# Designing a nanobody against a flavodoxin-like protein

The target is a flavodoxin-like domain-containing protein from Eubacteriales: MKTAFVFYSYTGKTRALAEKRAGKEQAELIEIKEKKRRSTVAAYVLGSLAARRQKRAEIEPVAADFADYDKIVVAVPLWAGFPAPAFNSILELLPRGAKVELIITSGSGNSTGSREKTMALAASKGVQIVSYEDVKTAE

The starting binder is a 115-residue nanobody (VHH): QVQLVESGGALVQPGGSLRLSCAASGFTISDHLMRWYRQAPGKEREWVAGMFPDDGFTSYEDSVKGRFTISRDDARNTVYLQMNSLKPEDTAVYYCNVQINGNYWGQGTQVTVSS

Predicted starting complex, target first:
Amino acid sequence: MKTAFVFYSYTGKTRALAEKRAGKEQAELIEIKEKKRRSTVAAYVLGSLAARRQKRAEIEPVAADFADYDKIVVAVPLWAGFPAPAFNSILELLPRGAKVELIITSGSGNSTGSREKTMALAASKGVQIVSYEDVKTAE
Amino acid sequence: QVQLVESGGALVQPGGSLRLSCAASGFTISDHLMRWYRQAPGKEREWVAGMFPDDGFTSYEDSVKGRFTISRDDARNTVYLQMNSLKPEDTAVYYCNVQINGNYWGQGTQVTVSS
């Protein structure tokens, strides 16, 4: 079984989770980076607005071909109740028909306010979220 | 050719310290995800620590956090694991790992913590 663990992280909390989860199952860890790192103010204000509008982020090129993997795990943080904009960019990279295990990280551990919209967006891109997990991150 | 050679494993008393080295060749360590794993007798290999490319962001398995430190020397193309406050449960073979379109492993170095 060949597993890709794809993630975006801003403060490093999602990175730490991804490394631990991918290390445990020996998954290939693929970090999604924005072309330009947002300042703290830009993330809080502009990033949150983009997340609520389900806009994508400008990301660095990703060499991986996701059709080569049997299992795809995606982990992203929650911004203003929505997955960070990089999640929407990740959906654009996935092949139509892809099955994804989704992990949403947040301080609250609760993304229920956006879950239906997140599922609908993924479906509109031909991506099936087969597992949806909220993970509360510690400080 | 990608090659990883660990060294520094030893027998130490509980509470002691040890520094492991992983000399890398065939690639530049700052361009890739570098990790330490360990395997205790009768157990599966488990992840211990990792260092991300570029900015060198580090992460640790919970039981070693605060006691172990991963670091690198880019000029020597070498990764280190500083292990402090060693406990008997840290006894294992320690492996260096790099992710380059798949995984490469060193031969391992034995660490034994015993009275």

Residues are numbered sequentially along each chain, not by an antibody scheme. The site spans a target helix from R15 to K24, the following loop with Q26 and A27, strand residues F7, E28 and L29, and K33 in another loop.

All structures and outcomes here are computed, and none comes from a binding measurement. Each step changes the running best, which at first is the starting binder.

Step 1. Binder R35, in CDR1, forms a salt bridge with target E19. Is R35→Y likely to be harmful to binding? Prediction: Yes, likely very harmful. The variant has no reliable modelled pose, plausibly because a neutral ring cannot replace arginine as a partner for the acidic E19.

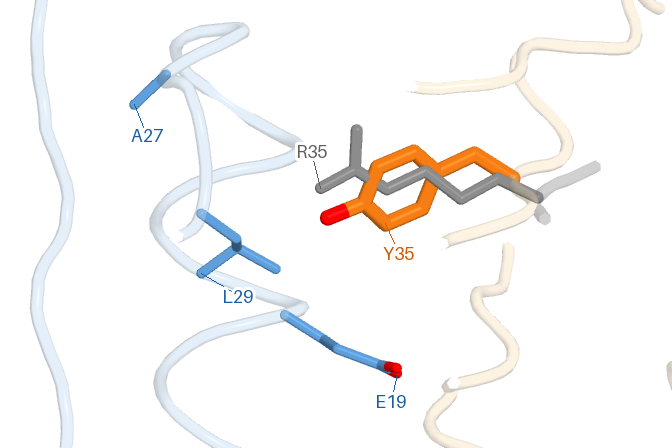
R35→Y is shown with the old side chain in gray, the new one in orange, and target E19, A27 and L29 in blue. These views use one predicted model apiece and draw its polar contacts as dashes; the description keeps to bonds found in a majority of the models.

Step 2. Binder F57, in CDR2, rests against target G12 and R15. Is the F57→E variant expected to hold onto the target as well as before? Prediction: No, it holds on less well. E57 gains a salt bridge with target R15, but this apparently fails to make up for the ring's lost packing.

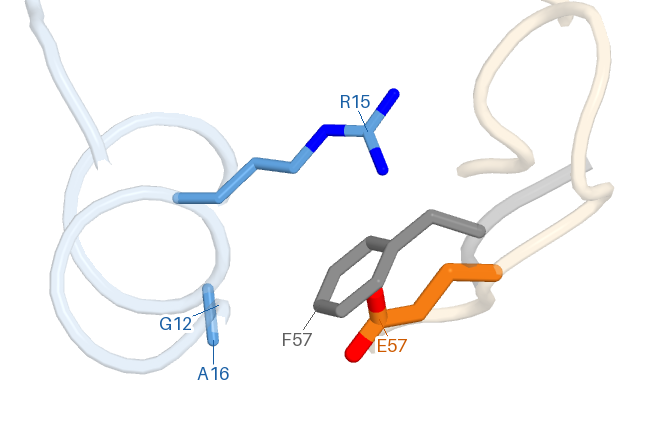
F57→E is shown with target G12, R15 and A16.

Step 3. Binder S59, in CDR2, touches A16 on the target helix. If S59→F were made, would you expect a stronger or weaker binder? Prediction: Much weaker. The nanobody can no longer be placed with confidence. A large, rigid ring may not fit this close to the helix.

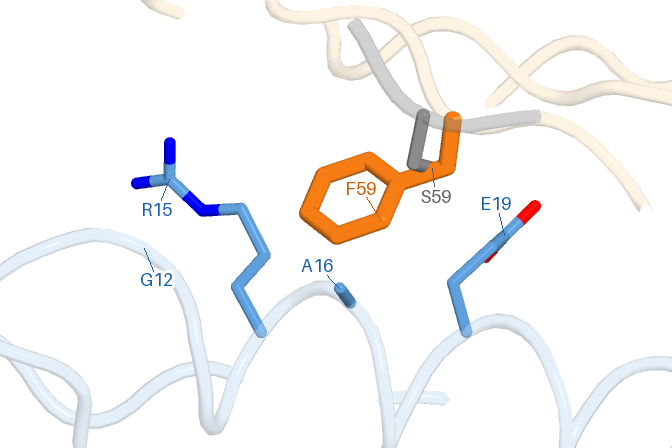
S59→F is shown with target G12, R15, A16 and E19.

Step 4. R35→N replaces the binder arginine paired with target E19. Up, down or flat: where does computed binding go? Prediction: Sharply down. No dependable pose emerges. Asparagine can donate hydrogen bonds, but it is uncharged and probably too short to reach the glutamate.

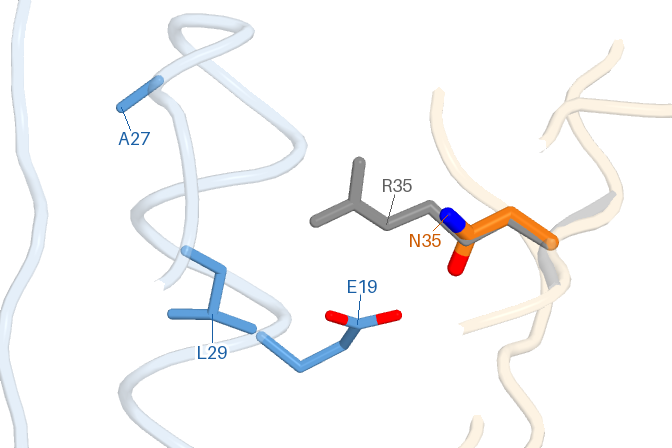
R35→N is laid onto the earlier design's pose, beside target E19, A27 and L29.

Step 5. Binder N103, in CDR3, makes no lasting contact with the target. What happens to predicted affinity when N103→L is introduced? Prediction: Affinity rises greatly, and this variant becomes the running best. L103 packs against target Q26 and E28, whose side-chain carbons probably offer leucine a nonpolar surface despite their polar tips. Elsewhere, binder R35 gains a hydrogen bond to the backbone of target A27, while binder F57 loses contact with target G12.

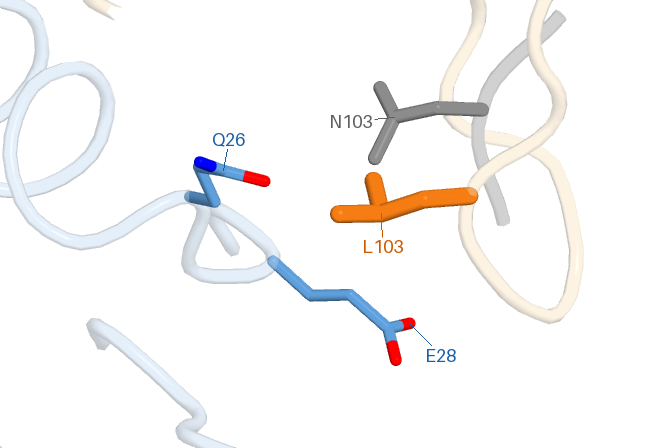
N103→L is shown with target Q26 and E28.

Step 6. Binder L33, in CDR1, lies against target L29. What would you predict for target engagement after L33→G? Prediction: Probably weaker engagement. G33 keeps no consistent contact. The likely cost is the loss of hydrophobic packing between two leucines, and glycine may also loosen the binder's backbone.

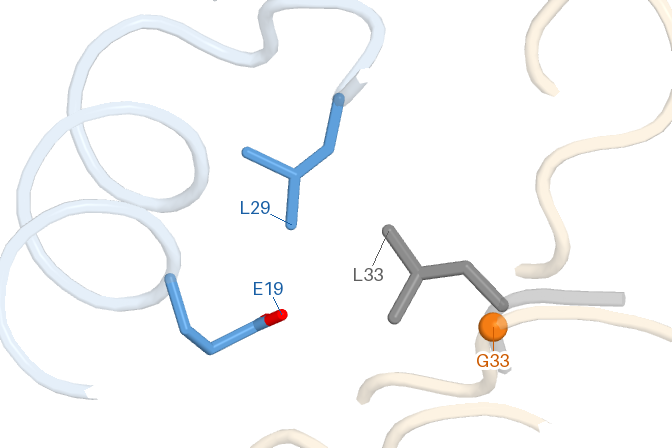
L33→G is shown with target E19 and L29.

Step 7. Binder R35 now holds both target E19 and the backbone of A27. Is R35→K likely to harm binding? Prediction: Yes, likely severely. K35 only grazes target E19, A27 and L29, and binder S59 loses a contact it has by now made with E19. Positive charge alone seems insufficient: lysine lacks arginine's reach and its branched head, which can bond to two partners at once.

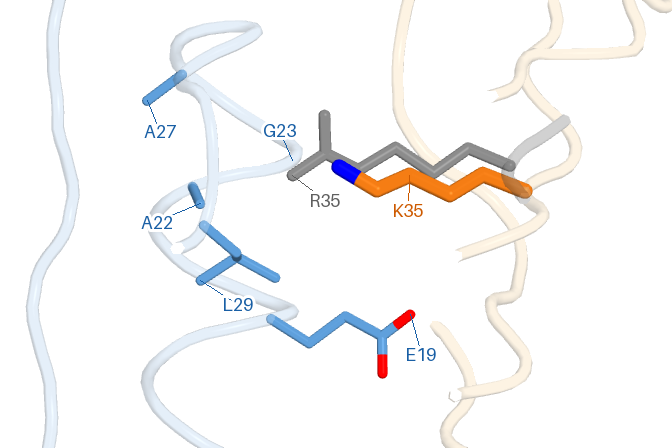
R35→K is shown with target E19, A22, G23, A27 and L29.

Step 8. Binder L103 sits against target Q26 and E28. Should the L103→V variant be expected to hold on as well as before? Prediction: No, it holds on less well. V103 loses Q26 and scarcely reaches E28. Valine is also hydrophobic but is one carbon shorter, which suggests that length matters here.

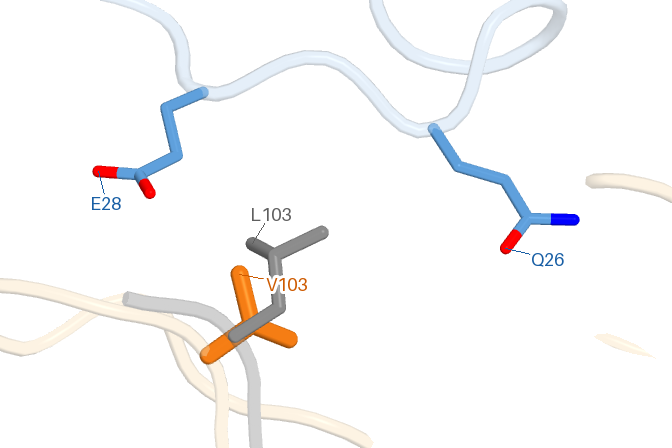
L103→V is shown with target Q26 and E28.

Step 9. Binder T58, in CDR2, has no stable contact with the target. With T58→P, would you predict a stronger or weaker binder? Prediction: Stronger, and the change joins N103→L in the running best. P58 has no stable contact either, although binder L33 now also touches target E19. Proline may favor a useful backbone shape, but the contacts at position 58 do not explain the gain.

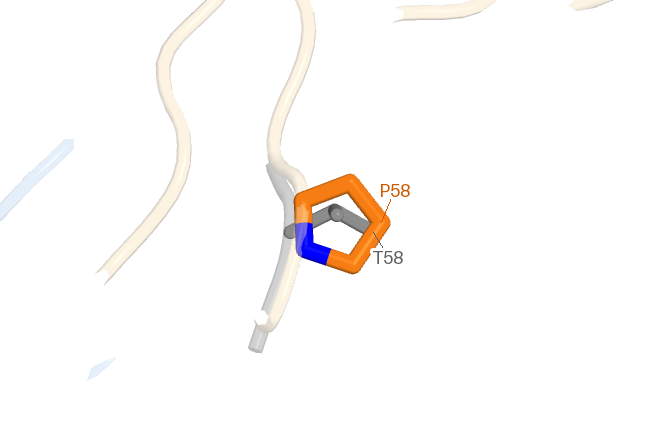
T58→P is shown with no target residue close enough to be drawn.

Step 10. Binder Q99, in CDR3, packs against target E28 and L29 and hydrogen-bonds to the L29 backbone. Up, down or flat: how does Q99→W affect modelled binding? Prediction: Far down. The variant finds no convincing pose. Tryptophan probably crowds the target strand and cannot reproduce the glutamine amide's hydrogen bond.

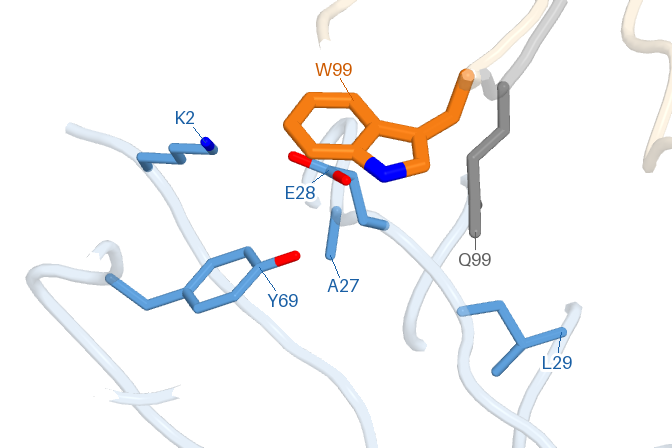
Q99→W is laid onto the earlier design's pose, beside target K2, A27, E28, L29 and Y69.

Step 11. Binder D54, in CDR2, forms a salt bridge with target K33 in the starting design but only brushes it in the running best. What happens to computed affinity with D54→S? Prediction: Affinity falls. S54 has no persistent target contact. Even a loosely placed aspartate may help, since opposite charges attract at a distance.

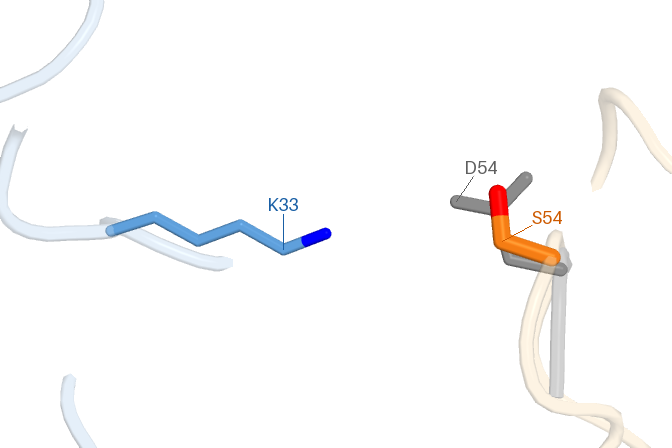
D54→S is shown with target K33.

Step 12. Binder G50, in CDR2, makes only glancing contact with target E19. What consequence do you predict for target engagement from G50→D? Prediction: Probably far weaker engagement. No trustworthy pose remains. Aspartate likely adds bulk where there is little room, and its negative charge may repel E19.

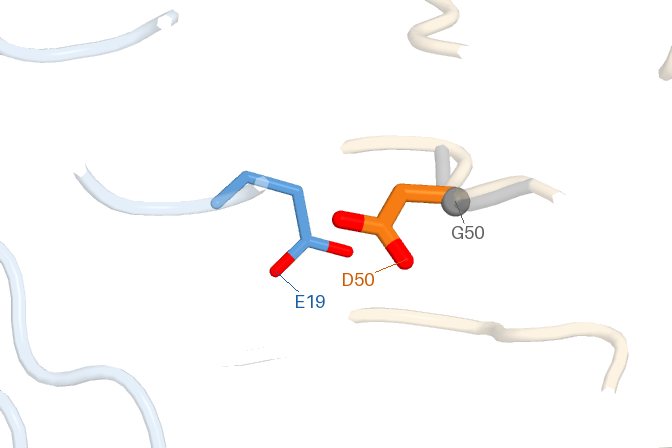
G50→D is laid onto the earlier design's pose, beside target E19.

Step 13. In the running best, binder S59 rests against target E19. Is S59→I likely to be harmful to binding? Prediction: No, likely beneficial, and the change is carried forward with N103→L + T58→P. I59 packs against target A16, E19 and K20, on neighboring helical turns. Isoleucine seems to fill a space that serine leaves open and that phenylalanine, tried on the starting design, overfills.

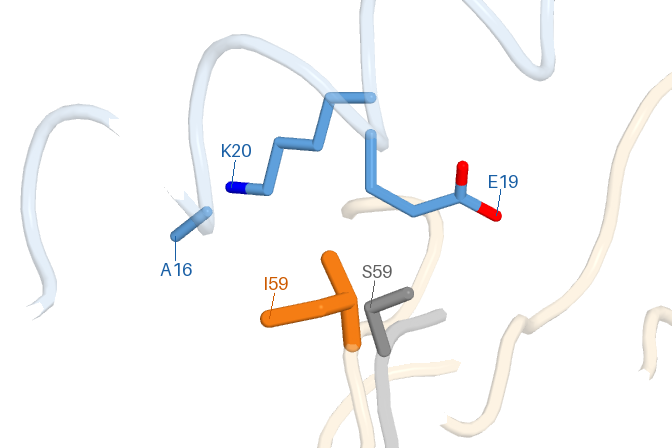
S59→I is shown with target A16, E19 and K20.

Step 14. Binder R35 still links target E19 and the A27 backbone. Is the R35→H variant predicted to hold on as well as before? Prediction: No, it holds on far less well. Its placement on the target becomes uncertain. Histidine is shorter and mostly uncharged at neutral pH, so it probably sustains neither interaction.

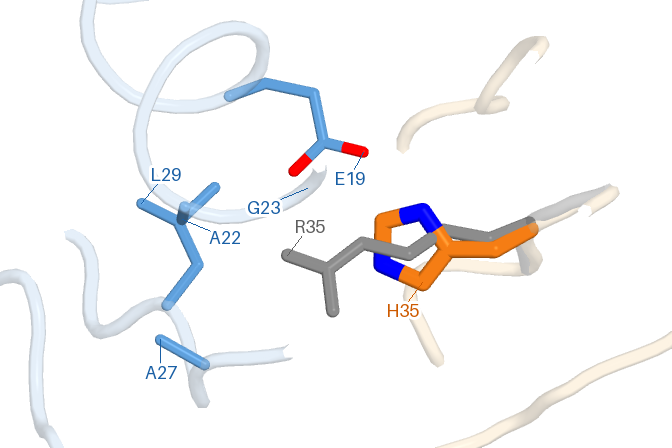
R35→H is laid onto the earlier design's pose, beside target E19, A22, G23, A27 and L29.

Step 15. Binder G102, in CDR3, just skims target E28. If G102→S were made, would you expect a stronger or weaker binder? Prediction: Neither; it is comparable to before, and the running best keeps glycine. S102 touches E28 just as lightly, suggesting that a small side chain here neither adds nor obstructs much.

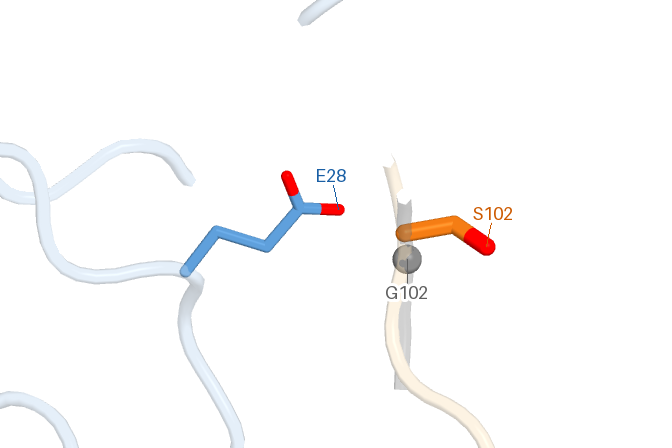
G102→S is shown with target E28.

Step 16. R35→L puts a hydrophobic side chain where the binder's arginine meets target E19 and the A27 backbone. Does predicted binding go up, go down or stay flat? Prediction: Steeply down. No reliable pose is found. Leucine's side chain forms neither salt bridges nor hydrogen bonds, so it may leave both target groups covered but unpaired.

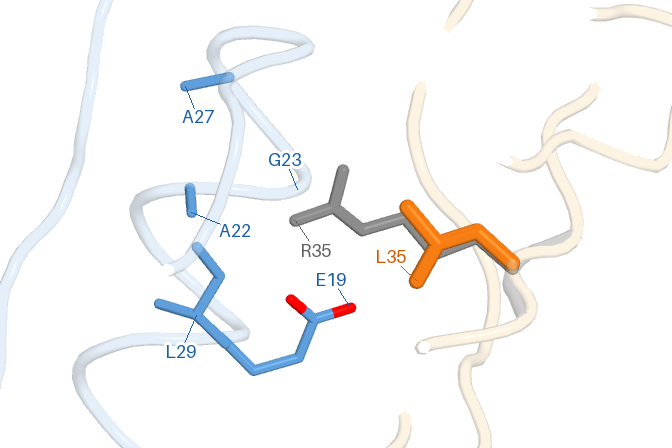
R35→L is laid onto the earlier design's pose, beside target E19, A22, G23, A27 and L29.

The best design overall carries T58→P + S59→I + N103→L: QVQLVESGGALVQPGGSLRLSCAASGFTISDHLMRWYRQAPGKEREWVAGMFPDDGFPIYEDSVKGRFTISRDDARNTVYLQMNSLKPEDTAVYYCNVQINGLYWGQGTQVTVSS

It is predicted to be far better than the starting binder, and its interface is modelled with confidence.

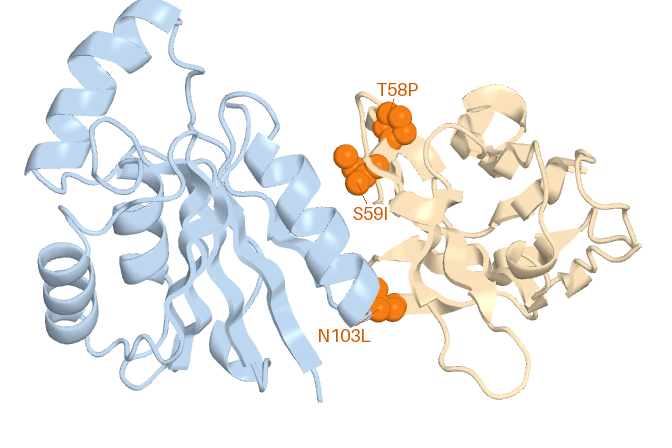
The whole final complex is shown with the target in pale blue, the binder in pale orange, and the side chains that differ from the start as orange spheres.

Against this target, the predictions most consistently favor arginine at binder position 35, pairing with target E19 and bonding to the A27 backbone. Along the target's loop and strand, they favor binder Q99 for its hydrogen bond to the L29 backbone, binder L33 against L29, and a hydrophobe with leucine's reach at binder position 103, across Q26 and E28. At the target helix, they favor a medium-sized aliphatic side chain, isoleucine, at binder position 59. Proline next to it at 58 appears to help indirectly.

Other binder residues support the modelled interface, though no step tests them. F52 covers target F7, R15, E19 and L29. Framework aromatics Y37, W47 and W105 line the target stretch from E19 to Q26, while binder D55 and D62 form salt bridges with target R15 and K20, respectively.

The predictions argue against replacing binder R35, even with lysine, and against putting aspartate at binder position 50 or bulky rings at 59 and 99. Less strongly, they disfavor shortening binder L33 or L103, trading the ring of binder F57 for glutamate, and removing the charge of binder D54 near target K33.